Reading side chains at a minibinder interface with an EAL domain-containing protein

The target is an EAL domain-containing protein from Bradyrhizobium, and the sequence used here may be a single domain of it. The binding site is mostly helical, with a short loop, and mixes nonpolar side chains with charged ones, most of them acidic.

Target sequence: MVDLTAETARLMKVTEAIVAELDRQGVAEAVADLGFDPLEVARVVIRAADVNLVPISRAADLMHLTDTPAETARLTKVAEAIVREMNRQGVADTLEDQDFAVMELARVVIRAADGEVVPFRRPYS

The starting design is a helical minibinder of 63 residues: SVSREELERGLRRVERAIREELGTSPESRELLEALKRFLIRIWEKHPEFYHQFVERLIRMIRQ

Structure prediction before any mutation:
């Protein structure tokens, strides 16, 4: 049984990361005016990120690697899910016109999805 | 921008939705606190999304 409170906390953390990155890239107000729903993007991101739960490992010659092939595949899958959802919500053209960096969004949301669980998960009464 | 009165009204609406759909258990109180912290941070940093998130969270709770 999945803990509903922990799942909701993770969903909220990812949602906040999305909004913060939209703001950092200067597009938050524009997409908010279009009715953009970042919570639904957070749902699709978590689903995409969790499908490829490949343990982090480093190949030989790691001093100059940015990402492993597995990390790149996961990042790409999450970015594709983001773009698909942004298209479904009708904001993709606006974001493209603003040169929005979807790959940077994908990185921050993966970090949020993989981050620490909110500490309210105490197991007693 | 969103006033403090609007913030408090939204928080009360979310609290009512939790109480009506999930009751007043320790688990539902923990969920409520997490959602309130989220909404307060949105209000402070990204107010353009505040009202939308209040409505979206209420819909999620009642679903």
């Amino acid at each position: 049984m999945v803990d509903l409170t922990a799942e909701t906390a993770r969903l909220m953390k990812v949602t906040e990361a999305i909004v913060a990155e939209l703001d950092r890239q200067g597009v938050a107000e524009a997409v908010a005016d279009l009715g953009f729903d970042p919570l639904e993007v957070a749902r699709v991101v978590i689903r995409a990120a969790d499908v490829n739960l490949v343990p982090i490992s480093r190949a030989a010659d790691l001093m100059h690697l940015t990402d492993t092939p597995a990390e790149t595949a996961r990042l790409t899958k999450v970015a594709e899910a983001i773009v698909r959802e942004m298209n479904r919500q009708g904001v993709a053209d606006t974001l493209e016109d603003q040169d929005f960096a979807v790959m940077e969004l994908a990185r921050v949301v993966i970090r949020a999805a993989d981050g620490e669980v909110v500490p309210f998960r105490r197991p007693y009464s | 921008s969103v006033s403090r009165e609007e913030l408090e009204r939204g928080l009360r609406r979310v609290e009512r939705a939790i109480r009506e759909e999930l009751g007043t258990s320790p688990e539902s109180r923990e969920l409520l606190e997490a959602l309130k912290r989220f909404l307060i941070r949105i209000w402070e940093k990204h107010p353009e999304f505040y009202h939308q998130f209040v409505e979206r969270l209420i819909r999620m709770i009642r679903q």

At the start, the binder's second helix lays Leu35 and Phe38 against the target's Met12, while its Arg41 forms a salt bridge with the target's Glu16. A binder loop supplies His46, and the third helix brings Phe49, Gln52, Phe53 and Arg56 to the surface around the target's Val19 and Pro38. Each candidate makes one substitution in the running best and is compared with it. Every structure and binding outcome described here is predicted by computation, and none has been measured.

What happens with R56S, which trades a long, charged side chain on the binder's third helix for a small polar one? The prediction is about level with the starting design, so the substitution is not kept. Arg56 forms salt bridges with the target's Asp37 and Glu40 and rests on its Leu39, but also lies near the like charge of its Arg43. The serine candidate cannot be placed reliably, so it is only a guess that lost attraction and relieved repulsion offset each other.

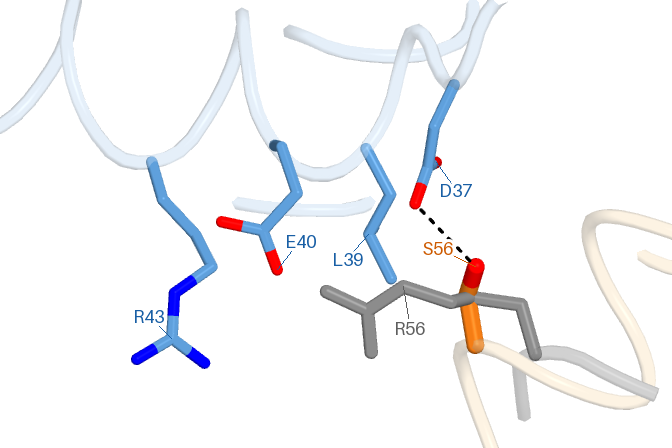
R56S beside target residues Asp37, Leu39, Glu40 and Arg43, with the old side chain in gray, the new one in orange and the target's residues in blue. Throughout, dashed lines are the polar contacts of just the one model drawn; some don't hold up in repeat predictions, and the text doesn't count them.

How does the second helix take F38Y, which adds a hydroxyl to an aromatic ring? This candidate is predicted to bind more weakly. The binder's Phe38 lies against Met12, Thr15 and Glu16 of the target, whereas the tyrosine version has no dependable modelled position. The ring may occupy a spot with little room for an extra polar group.

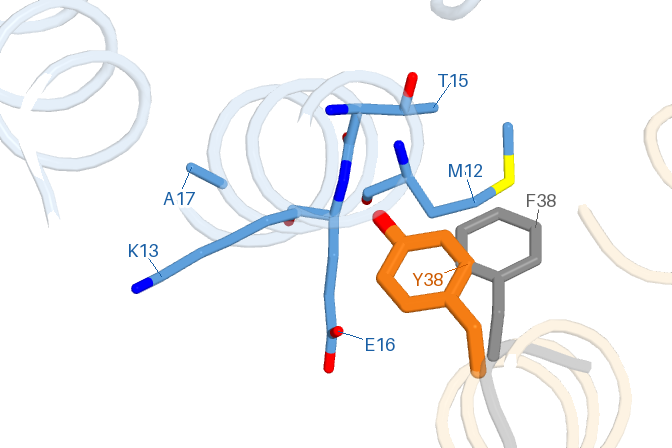
F38Y laid onto the earlier design's pose, with target residues including Met12, Thr15 and Glu16.

Does S28A, also in the binder's second helix, make a difference? The prediction hardly moves, and the starting design remains the running best. Ser28 has no lasting contact with the target, and the alanine candidate's placement is uncertain. Alanine generally favors a helix more than serine does, but no benefit shows here.

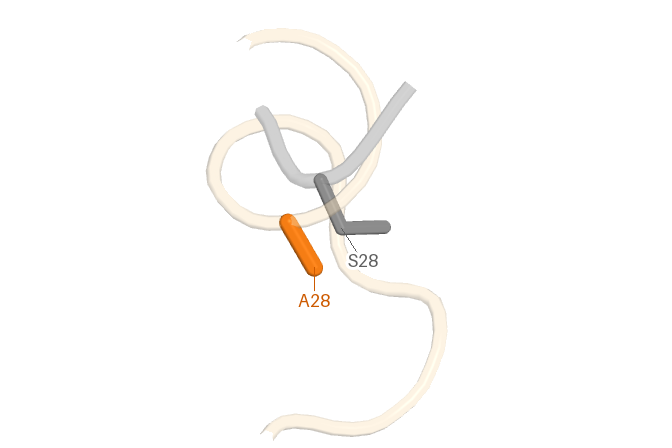
S28A on the binder, with no target residue close enough to be drawn.

What about H46M, in the binder's loop? The modelled interaction gets weaker. His46 sits against the target's Val19, Ala20 and Asp23, and no trustworthy arrangement emerges with methionine. A compact polar ring plausibly suits this partly nonpolar, partly acidic patch better than a flexible, greasy chain.

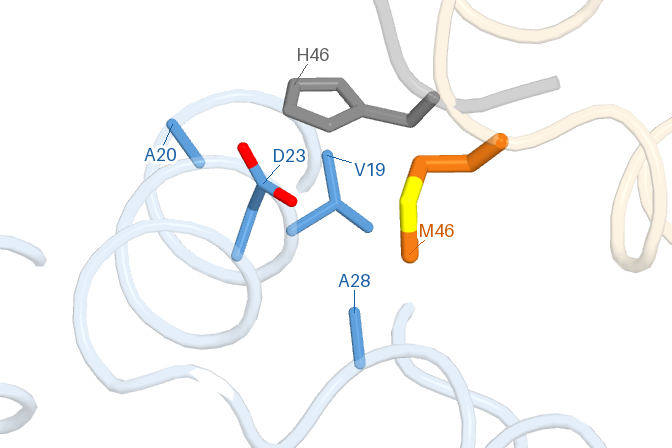
H46M near Val19, Ala20, Asp23 and Ala28 of the target.

How does F49Y fare on the binder's third helix? It comes out behind in the prediction. Phe49 contacts the target's Val19, Ala32 and Pro38, all nonpolar. The tyrosine candidate's geometry is unresolved, but a hydroxyl buried among such residues would probably give up water without finding a good hydrogen-bond partner.

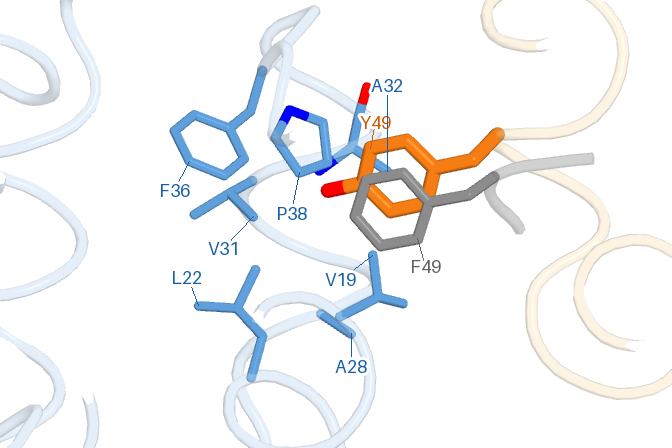
F49Y among target residues including Val19, Leu22, Val31, Ala32 and Pro38.

One helical turn along, what does F53L do by replacing a ring with a smaller, branched side chain? The candidate is predicted to bind more tightly and becomes the running best. Phe53 touches the target's Thr15, Val19 and Pro38, and Leu53 keeps Thr15 and Pro38 while letting go of Val19. Elsewhere, binder Glu48 now reaches target Ala28, binder Phe49 reaches target Val31, and binder Gln52 gains a hydrogen bond to the backbone of target Gly35. The smaller residue seems to let its neighbors settle against the target, which shows why a substitution should be judged beyond its own contacts.

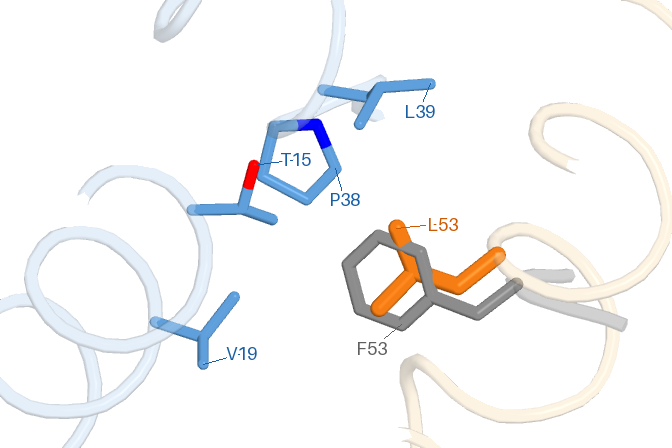
F53L with the target's Thr15, Val19, Pro38 and Leu39.

With Leu53 in place, what follows from I42E, which puts an acid on the binder's second helix? Predicted binding weakens. Ile42 only grazes the target's Val19, and the glutamate candidate yields no clear bound arrangement. A charge may be unwelcome beside that valine, and the target's nearby Glu16 could add repulsion.

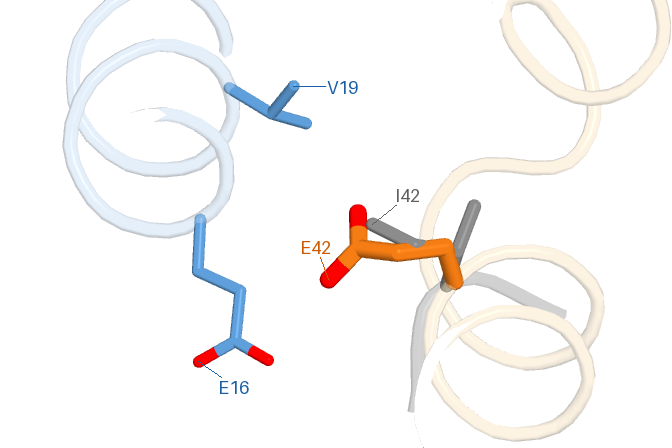
I42E next to the target's Glu16 and Val19.

And what of a positive charge at the same position, I42R? This candidate falls far behind in the prediction, so Ile42 stays. Again no reliable structure shows what replaces the light contact with target Val19. Since both charges lose ground, repulsion from the target's acids cannot be the whole explanation. Isoleucine may be needed as a nonpolar filler, or to support the binder's own fold.

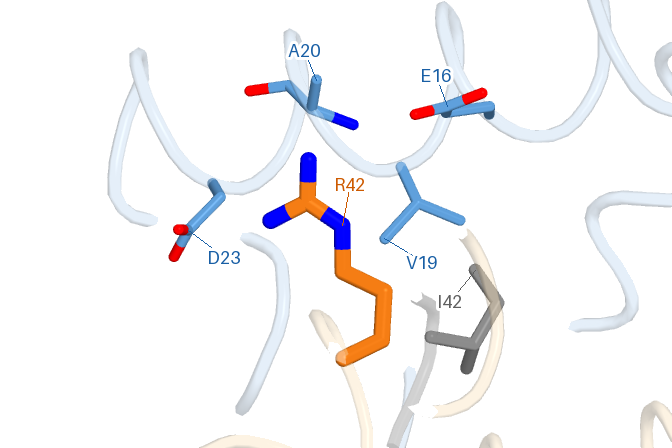
I42R with target residues Glu16, Val19, Ala20 and Asp23.

What comes of Q52I, a polar-to-nonpolar substitution on the binder's third helix? The modelled interaction gets stronger, and Ile52 joins Leu53 in the running best. Gln52 hydrogen-bonds to the backbone of Gly35 and Phe36 in the target's loop. Isoleucine instead lies against those same residues, and the binder's Phe49 picks up contact with target Phe36. Hydrogen bonds at an interface must compete with water, so covering this loop with a nonpolar side chain may be worth more than bonding to it.

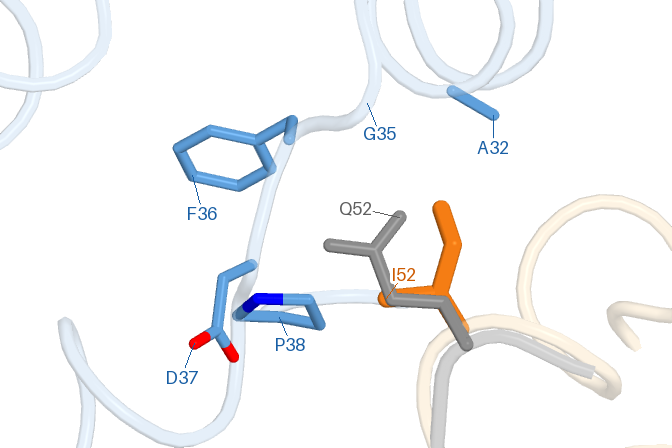
Q52I alongside the target's Ala32, Gly35, Phe36, Asp37 and Pro38.

How does this running best respond to F49T? It is predicted to bind much more weakly with threonine. By now the binder's Phe49 is nestled among Val19, Leu22, Ala28, Val31, Ala32, Phe36 and Pro38 of the target. The candidate cannot be positioned with confidence, but a short, partly polar side chain would likely leave much of that hydrophobic pocket empty.

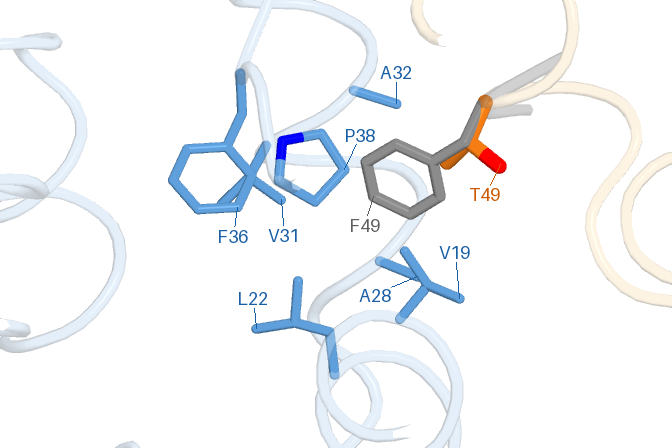
F49T laid onto the earlier design's pose, with target residues including Val19, Leu22, Val31, Phe36 and Pro38.

Back on the binder's second helix, what is the effect of F38M? The candidate comes out behind in the prediction. Methionine keeps the ring's contacts with the target's Met12 and Glu16 but loses Thr15, and a new hydrogen bond from binder His46 to target Asp23 does not make up the difference. Taken with the tyrosine result, this suggests that the position favors a broad, wholly nonpolar ring.

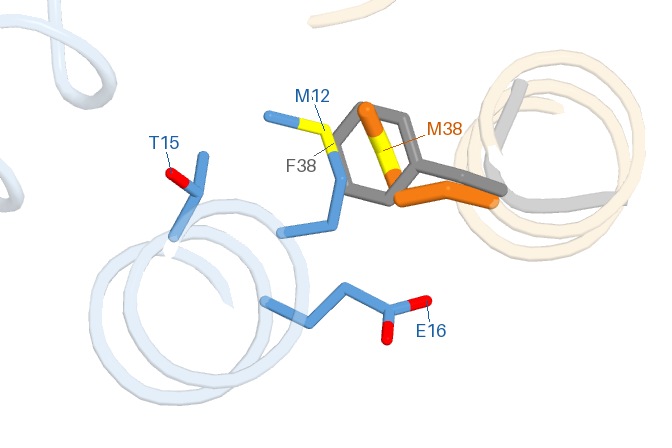
F38M against Met12, Thr15 and Glu16 of the target.

Where does F49I land, given that isoleucine is hydrophobic but has no ring? The modelled interaction gets far weaker. No credible placement is found to replace the fit of Phe49 in the pocket between the target's Val19 and Pro38. Being nonpolar is apparently not enough, and the reach and flat shape of phenylalanine probably matter too.

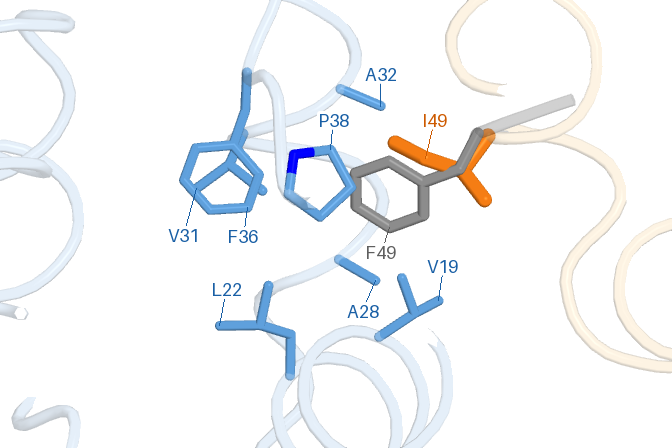
F49I with surrounding target residues including Val19, Leu22, Ala28, Phe36 and Pro38.

What does the small serine of F49S do there? This candidate is also predicted to bind more weakly, and Phe49 stays. Of the whole pocket, Ser49 only brushes the target's Val19, and the binder shifts on the target. The setback is smaller than with threonine or isoleucine, an order the contacts do not explain. Still, every replacement tried is consistent with a pocket that prefers an unadorned aromatic ring.

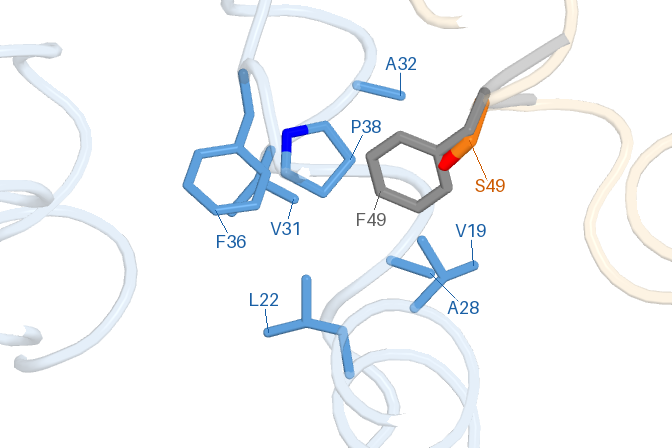
F49S amid target residues including Val19, Leu22, Val31, Ala32 and Phe36.

How does L35R, on the binder's second helix, compare with the running best? It trails in the prediction. Arginine touches the target's Met12 as leucine does, but the binder moves to a different position. The carbon chain of arginine can stand in for some nonpolar contact, while its charged tip may be hard to accommodate beside methionine.

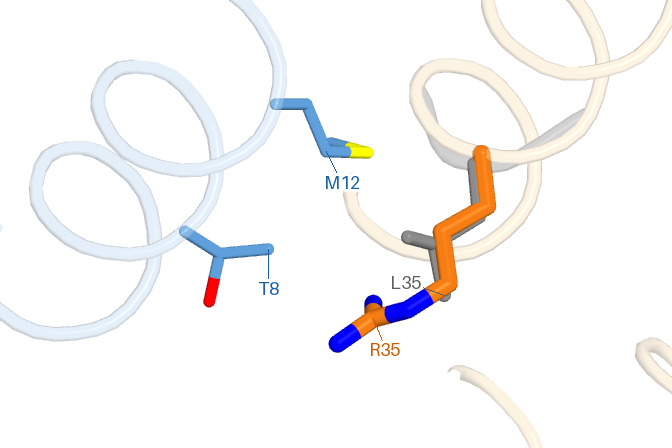
L35R near the target's Thr8 and Met12.

What does R56S do now that the binder carries Ile52 and Leu53? This time the candidate comes out ahead in the prediction, and Ser56 is carried forward. In this background, Arg56 lies against the target's Asp37 and Leu39 and forms a salt bridge with Asp37, but no longer with Glu40. Serine hydrogen-bonds to Asp37, and the binder's Arg59 takes over the salt bridge. Binder Ile52 also reaches target Asp37 and binder Leu53 reaches target Leu39, although binder Phe49 loses target Phe36 and binder Met60 loses target Arg43. Arg56 may have had less to offer here, and its removal may make room for its neighbors. A substitution that is neutral in one setting can count in another.

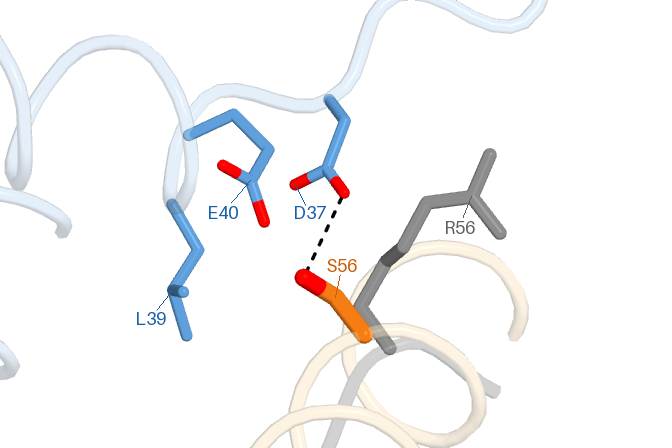
R56S with Asp37, Leu39 and Glu40 of the target.

What happens if L53F then returns phenylalanine to the binder's third helix? Predicted binding becomes far weaker, so leucine is retained. Leu53 rests on the target's Thr15, Pro38 and Leu39, while the phenylalanine candidate has no well-defined placement. This agrees with the earlier comparison at the position and suggests that the larger ring crowds the fit.

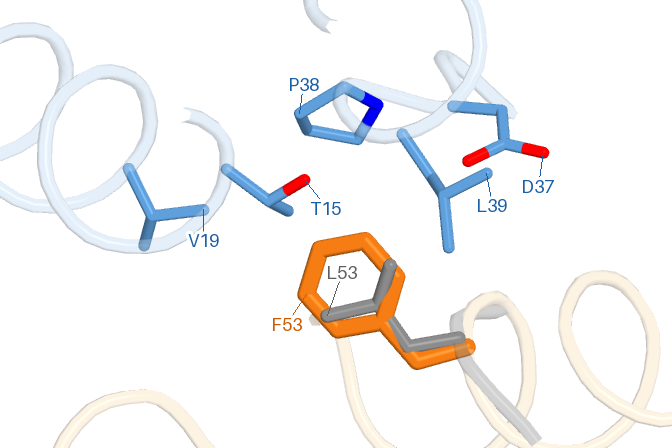
L53F beside the target's Thr15, Val19, Asp37, Pro38 and Leu39.

What does L35M bring, exchanging a branched nonpolar side chain for an unbranched one? The candidate is predicted to bind more tightly and becomes the running best. The binder's Met35 contacts the target's Met12, just as leucine does, and binder Leu53 loses its contact with target Leu39. These contacts do not account for the gain. Methionine may simply mold itself to Met12 more closely, without the charge that arginine brings.

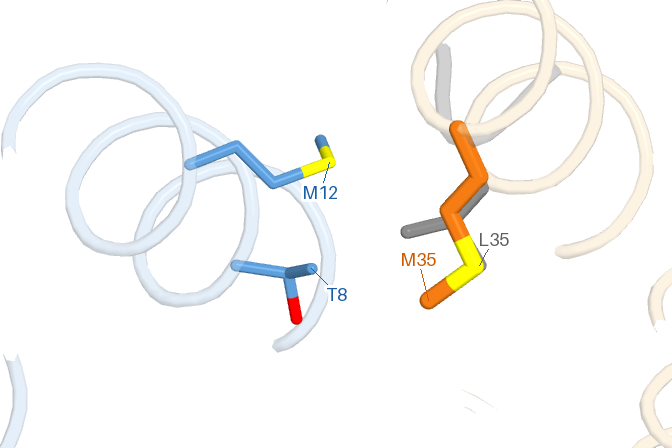
L35M with target residues Thr8 and Met12.

The best design overall carries L35M, Q52I, F53L and R56S. It comes out far ahead of the starting design in the prediction, and its interface is modelled with confidence.

Final sequence: SVSREELERGLRRVERAIREELGTSPESRELLEAMKRFLIRIWEKHPEFYHILVESLIRMIRQ

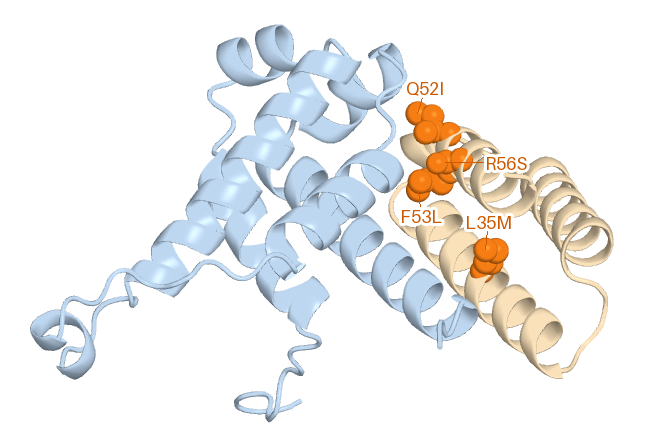
The whole final complex, with the target in pale blue, the binder in pale orange and the side chains that differ from the start as orange spheres.

Against this target, the predictions favor a nonpolar core with carefully sized side chains. On the binder, that means phenylalanine at 49 for the pocket between the target's Val19 and Pro38, and phenylalanine at 38 across the target's Met12, Thr15 and Glu16. They also favor leucine at binder position 53, isoleucine at 52 against the target's loop, and methionine at 35 against the target's Met12.

Around that core, the favored design meets the target's acids with polar and basic residues: binder His46 beside target Asp23, binder Ser56 and Arg59 on target Asp37, and binder Arg41 on target Glu16. The two arginines are never varied, and the serine helps only in the candidate that already has Ile52 and Leu53. The predictions argue against a charge at binder position 42, arginine at 35, methionine at 46 and phenylalanine at 53, and against either adding a hydroxyl to the rings at 38 and 49 or trading them for smaller side chains.